Designing a nanobody against DmpM

DmpM, the stimulatory component of phenol 2-monooxygenase from Pseudomonas sp., poses a mixed chemical problem. The site combines exposed strand backbone, hydrophobic side chains and acidic groups, and a binder must compensate for the water it strips from any polar atoms it covers.

Target sequence: SSLVYIAFQDNDNARYVVEAIIQDNPHAVVQHHPAMIRIEAEKRLEIRRETVEENLGRAWDVQEMLVDVITIGGNVDEDDDRFVLEWKN

Starting nanobody: ELQLVESGGGLVQAGGSLTVSCAASGRPLSDYLSGWSRQAPGKERELVAVIRVSGRTKYADTVKGRFTISRDNAKNTLYLQMNSLKPEDTAMYYCAALNSRGYARTYWGQGTQVTVSG

Predicted starting complex, target first:
Amino acid sequence: SSLVYIAFQDNDNARYVVEAIIQDNPHAVVQHHPAMIRIEAEKRLEIRRETVEENLGRAWDVQEMLVDVITIGGNVDEDDDRFVLEWKN
Amino acid sequence: ELQLVESGGGLVQAGGSLTVSCAASGRPLSDYLSGWSRQAPGKERELVAVIRVSGRTKYADTVKGRFTISRDNAKNTLYLQMNSLKPEDTAMYYCAALNSRGYARTYWGQGTQVTVSG
Repeated sequence: SSLVYIAFQDNDNARYVVEAIIQDNPHAVVQHHPAMIRIEAEKRLEIRRETVEENLGRAWDVQEMLVDVITIGGNVDEDDDRFVLEWKN
Repeated sequence: ELQLVESGGGLVQAGGSLTVSCAASGRPLSDYLSGWSRQAPGKERELVAVIRVSGRTKYADTVKGRFTISRDNAKNTLYLQMNSLKPEDTAMYYCAALNSRGYARTYWGQGTQVTVSG
């Protein structure tokens, strides 16, 4: 499958991250569940530090997501500026 | 499946030092983005430190220069060395890990309490 996904606990910080993901990944589909928000996209999801910081109104490290993430599907490629889910061949 | 068990918490005086440990079993922790978070009563859980699969580390601004995260791959254990402790560091400390490959969930330990009296 080429579908990638990430699911977050539904709290205030996670909602700002989810909003940033929607902004930067227009093909993504968001699913709301009790206590969880799941985001899916074909092939690739990219979470950008800059967009999250704009939404939060404060400095934010990409690795801070570890606190809020429940599940992922995809191979992670991350650095100081972005967190990418994409299946590798 | 990865299992995580924290230990080493306790009561320590302000200015003191303490090491907390997170023993992992089931999978090699070196394949994981892993780290420590903490939660004080009435506060949201916050990230303290992370270590990437590559071994690169990052720290929250509130602990930089005082805390050191490390990973011992032979023992499959994550450590947080906490120096110059302050009453504000009082919290339940949780180990967390997320696999960077394939289908994964975030794994959490049960937590270990650190109380800094000052």

All structures and binding effects here come from computation, not measurement. Numbering runs sequentially along each chain, without an antibody scheme, and residues belong to the binder unless marked as the target's. Each trial modifies the reference, meaning the best design so far.

Trial 1 makes R101→S in CDR3, where arginine only grazes target G74 and N75. The variant's predicted affinity roughly matches that of the reference, which stays unchanged. Serine still brushes target N75, and the tie suggests that the long, charged side chain contributes little.

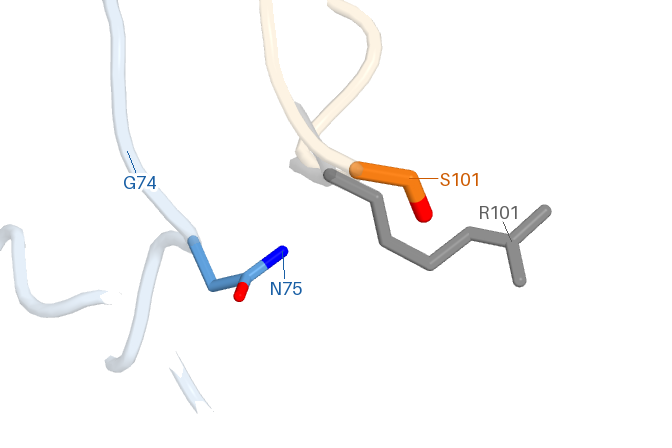
R101→S beside target G74 and N75, with the old side chain gray, the new one orange and target residues blue. Throughout, dashed lines are the polar contacts of just the one model drawn; the text counts only contacts that most of the models share.

Trial 2 makes R52→Y in CDR2. The arginine rests against target E78 and forms salt bridges with target E78 and D80. With this substitution, predicted binding comes out weaker, so arginine stays. The complex cannot be modelled reliably, but tyrosine is neutral, and lost charge pairing is a plausible cause.

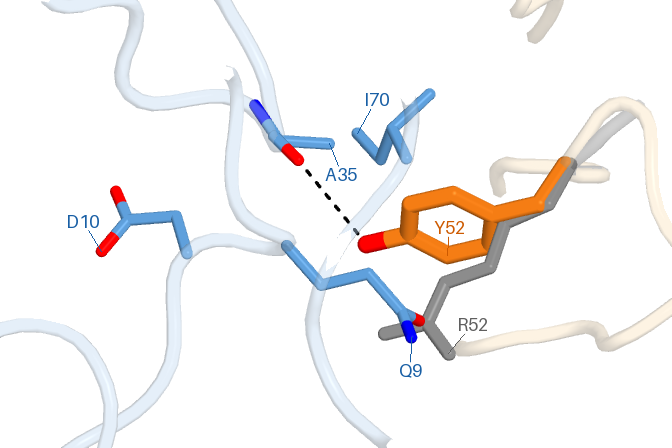
R52→Y with target Q9, D10, A35 and I70, the old binder overlaid on the new pose.

Trial 3 combines S100→T with R101→S in CDR3. S100 lies against target V76, their backbones hydrogen-bonded, while R101 skims target G74 and N75. Versus the reference, the pair is predicted to bind slightly better, and both are carried forward. Threonine keeps serine's contacts, and G102 loses a hydrogen bond to target N75. Since R101→S alone is about neutral, the small gain may come from threonine, whose branched side chain favors an extended backbone.

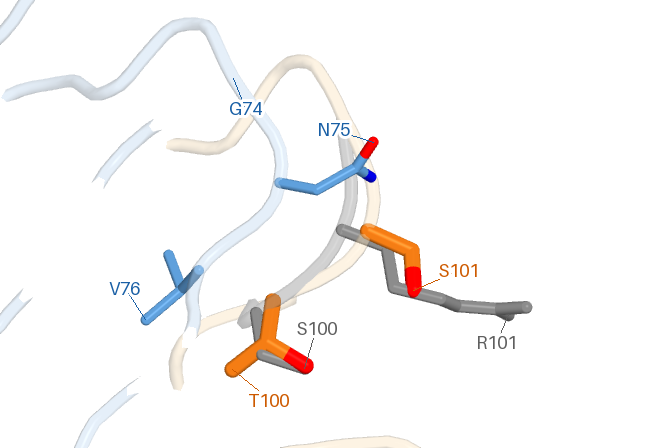
S100→T and R101→S beside target G74, N75 and V76.

Trial 4 makes V53→T in CDR2, with Y103→D and T106→V in CDR3. V53 has no lasting target contact, Y103 lies against target Y5, G73 and W87, and T106 hydrogen-bonds to the backbone of target V69 and I70. Built into the reference, these substitutions loosen predicted binding and are dropped. No dependable pose emerges. Placing a carboxylate beside aromatic rings or removing threonine's hydroxyl could each be costly, but the effects cannot be separated.

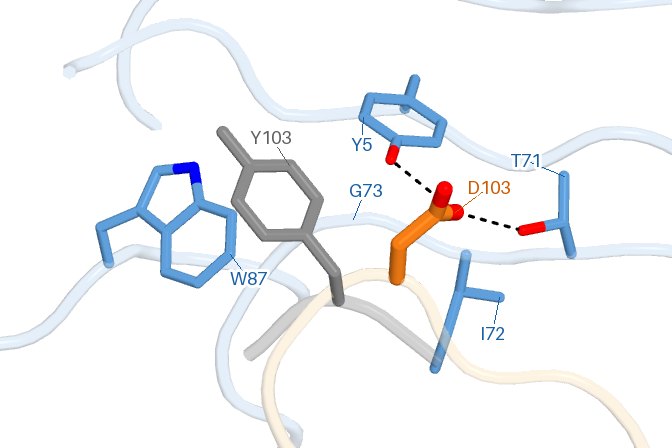
Y103→D with target Y5, T71, I72, G73 and W87.

Trial 5 makes L33→I in CDR1, along with R52→K and Y103→H. L33 contacts target L66, R52 pairs with target E78 and D80, and Y103 meets target Y5, G73 and W87. If the binder takes on all three, its engagement is expected to be greatly enhanced, and this becomes the reference. Histidine stays against target Y5 and W87 and adds a hydrogen bond to that tyrosine. Lysine bridges only to target E78, and isoleucine hardly reaches target L66. The new hydrogen bond may help, though no substitution can be credited alone.

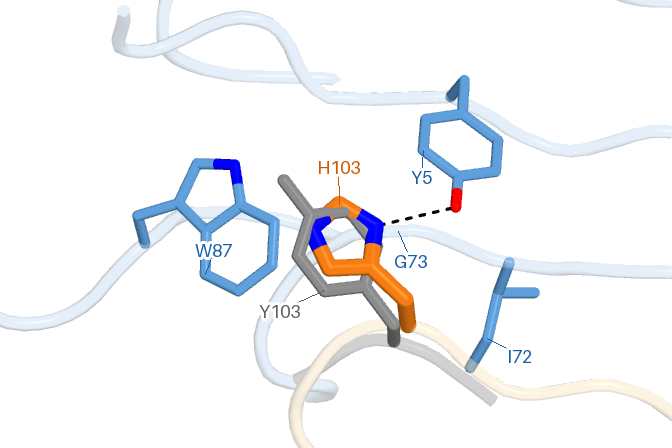
Y103→H with target Y5, I72, G73 and W87.

Trial 6 makes L98→M and H103→E in CDR3. L98 sits against target I72, and H103 against target Y5 and W87. The variant's computed affinity falls far below that of the reference, so neither is kept. Methionine reaches target L66, I72, V76 and F83, but glutamate loses target Y5, and T100, G102 and A104 lose their backbone hydrogen bonds to the target. Extra hydrophobic contact apparently cannot make up for disrupted strand pairing.

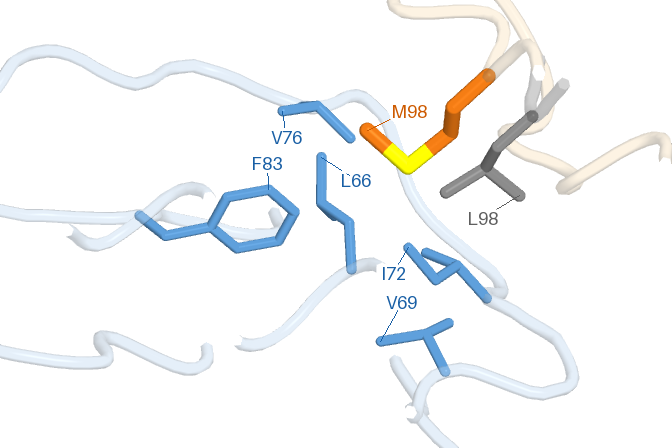
L98→M among target L66, V69, I72, V76 and F83.

Trial 7 makes L98→W, H103→W and R105→M in CDR3. L98 contacts target I72, H103 meets target Y5 and W87, and R105 grazes target I70 and T71. With these substitutions, modelled binding comes out far weaker, and the reference stands. The pose is uncertain, though two bulky tryptophans might crowd the loop away from the target.

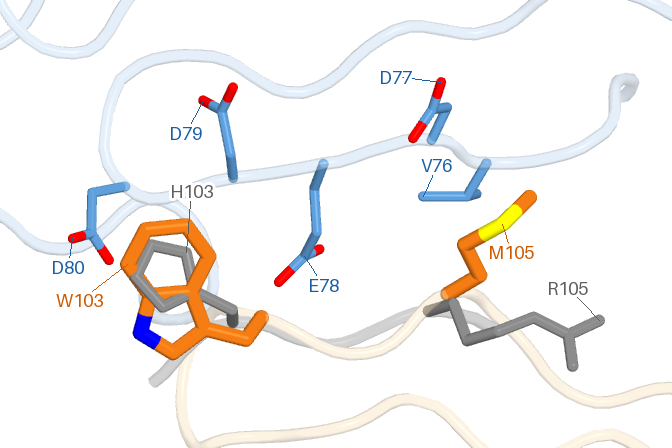
H103→W and R105→M with target V76 through D80, the old binder overlaid on the new pose.

Trial 8 makes T100→I, where threonine touches target V76 and pairs with its backbone. Versus the reference, the variant is predicted to bind about equally well, and threonine stays. Isoleucine preserves these contacts, suggesting that a branched side chain serves here with or without a hydroxyl.

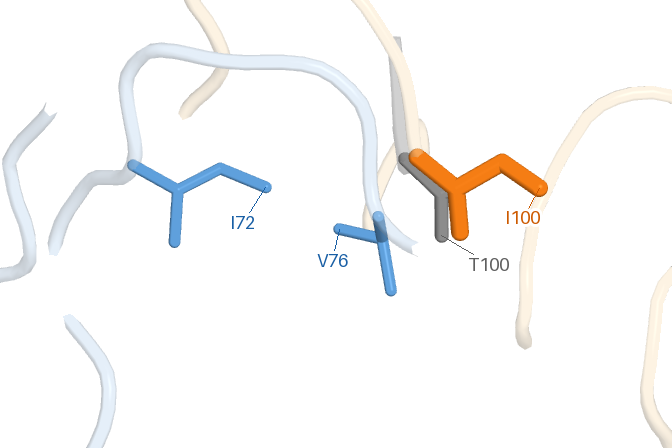
T100→I beside target I72 and V76.

Trial 9 makes G102→L, H103→L and A104→L in CDR3. G102 and A104 pair with the backbone of target G74 and I72 respectively, while H103 meets target Y5 and W87. Introduced into the reference, the leucines sharply loosen predicted binding and are discarded. There is no trustworthy pose to inspect, but close backbone pairing may leave little room where glycine and alanine sit.

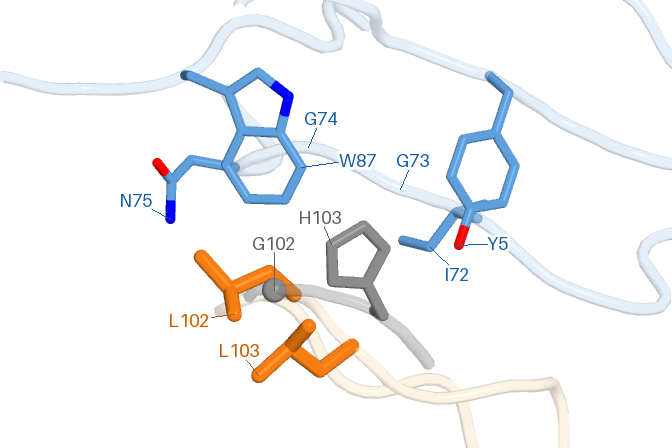
G102→L and H103→L with target Y5, I72 through N75, and W87.

Trial 10 makes K52→S and T106→V. K52 forms a salt bridge with target E78, and T106 hydrogen-bonds to the backbone of target V69 and I70. If the binder takes on both, its engagement is expected to be impaired, so neither is retained. Serine only brushes target E78, which now pairs with R56. Valine keeps the backbone bond to target I70 but touches target V69 without a hydrogen bond. Either the missing charge or the missing hydroxyl could explain the decline.

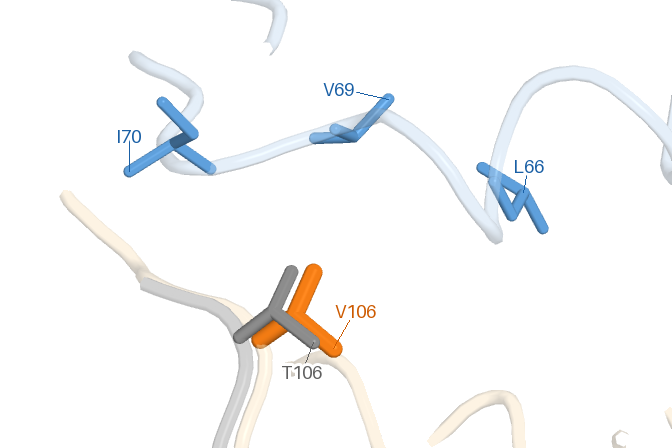
T106→V beside target L66, V69 and I70.

Trial 11 makes K52→R, G102→W and T106→L. K52 pairs with target E78, G102 with the backbone of target G74, and T106 with that of target V69 and I70. This variant's predicted affinity is greatly decreased, leaving the reference in place. Arginine bridges to target E78 and D80, while tryptophan lies against target W87, K88 and N89 without glycine's backbone bond. Leucine loses threonine's hydrogen bonds, and H103 parts from target Y5. The added bulk probably displaces CDR3.

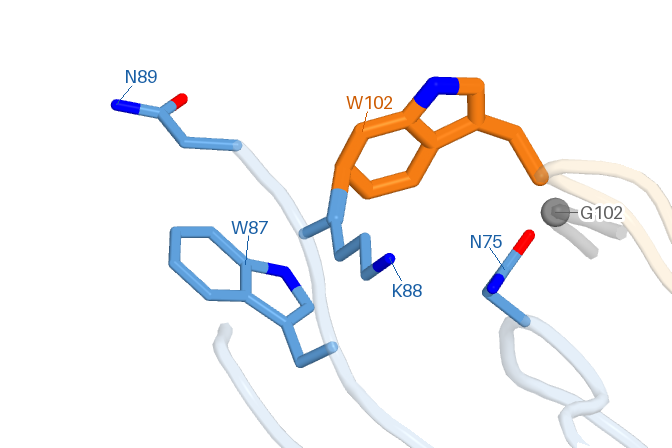
G102→W with target N75, W87, K88 and N89, the old binder overlaid on the new pose.

Trial 12 makes N99→G in CDR3, where asparagine scarcely meets target I72. With glycine, computed binding comes out stronger, and this becomes the reference. Glycine only skims target I72 and V76, but L98 gains contact with target V69 and K52 settles against target E78, while framework R45 leaves target V67. Glycine's own contacts do not explain the gain; its backbone freedom may let the loop sit more comfortably.

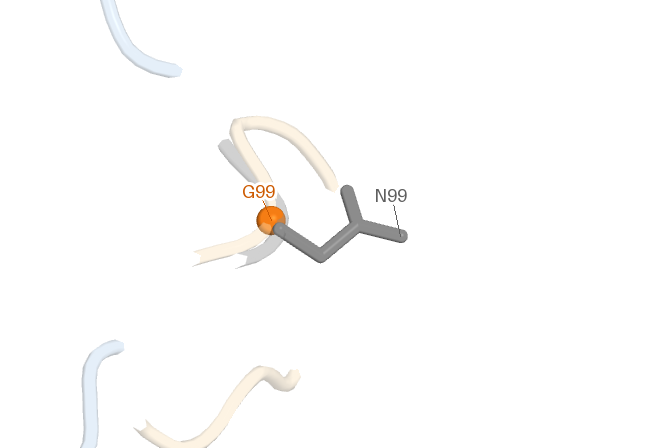
N99→G, with no target residue near enough to draw.

Trial 13 makes K52→R and T100→I. K52 touches target Q63 and pairs with target E78, and T100 lies along target V76. Versus the reference, the variant is predicted to bind about as well, and it is not adopted. Arginine adds a salt bridge to target D80, and isoleucine keeps threonine's contacts. The extra bridge may add little because R56 and K58 already pair with that aspartate.

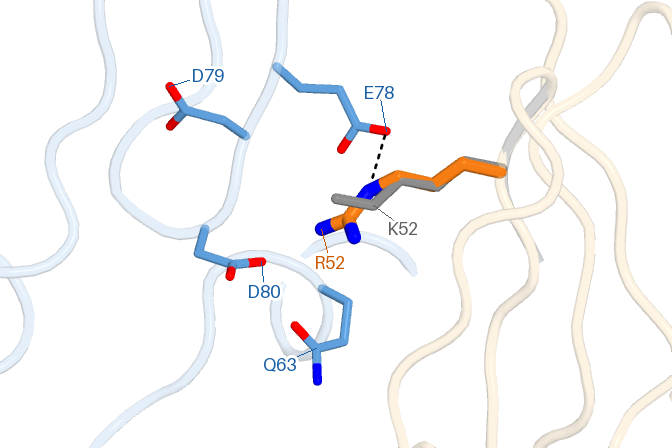
K52→R beside target Q63, E78, D79 and D80.

Trial 14 makes H103→P. Histidine hydrogen-bonds to target Y5 and rests against both it and target W87. Placed in the reference, proline roughly preserves predicted binding, and histidine stays. Proline touches only target W87, while K52 gains a bridge to target D80. Histidine's hydrogen bond therefore seems dispensable, or is offset by shifts elsewhere.

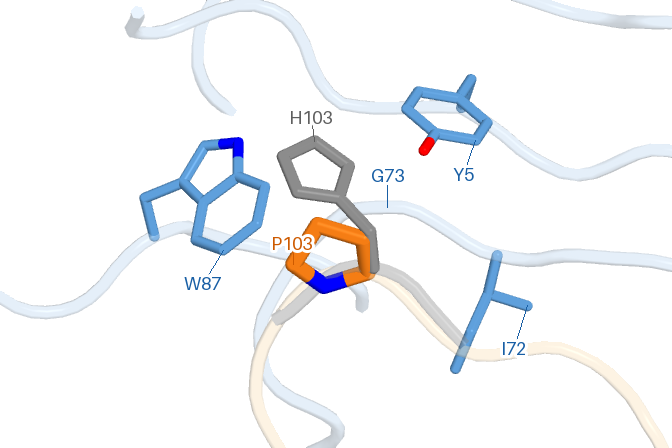
H103→P with target Y5, I72, G73 and W87.

The best design overall comes from trial 12 and is predicted to bind far better than the start, with a confidently modelled interface. It carries L33→I, R52→K, N99→G, S100→T, R101→S and Y103→H.

Final sequence: ELQLVESGGGLVQAGGSLTVSCAASGRPLSDYISGWSRQAPGKERELVAVIKVSGRTKYADTVKGRFTISRDNAKNTLYLQMNSLKPEDTAMYYCAALGTSGHARTYWGQGTQVTVSG

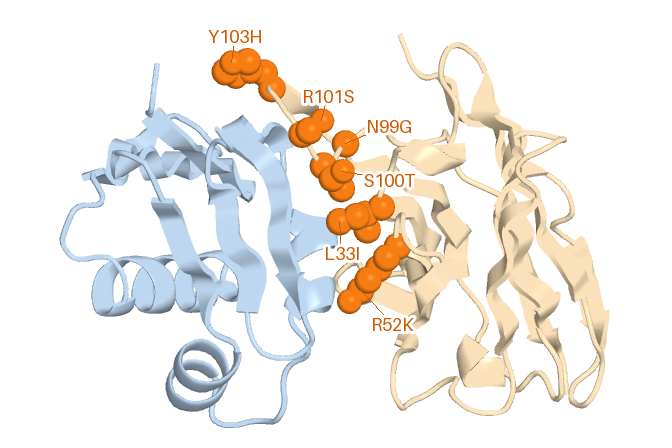
The final complex, with the target pale blue, the binder pale orange and side chains that differ from the start as orange spheres.

The predictions favor a CDR3 that pairs with the target's strand backbone, joining binder positions 100, 102, 104 and 106 to target V76, G74, I72 and I70. They favor glycine at 99, threonine or isoleucine at 100, and histidine or proline at 103 against target W87. Small residues at 102 and 104, leucine at 98 and threonine at 106 also look preferable, though that evidence comes from combined substitutions.

Around this loop, the favored design offers lysine or arginine at 52 to target E78, pairs R56 and K58 with target D80, and covers target V67 with framework L47 and W108. The predictions argue against removing the charge at 52 and, more tentatively, against an acid at 103 or bulky replacements at 98, 102, 104 and 106.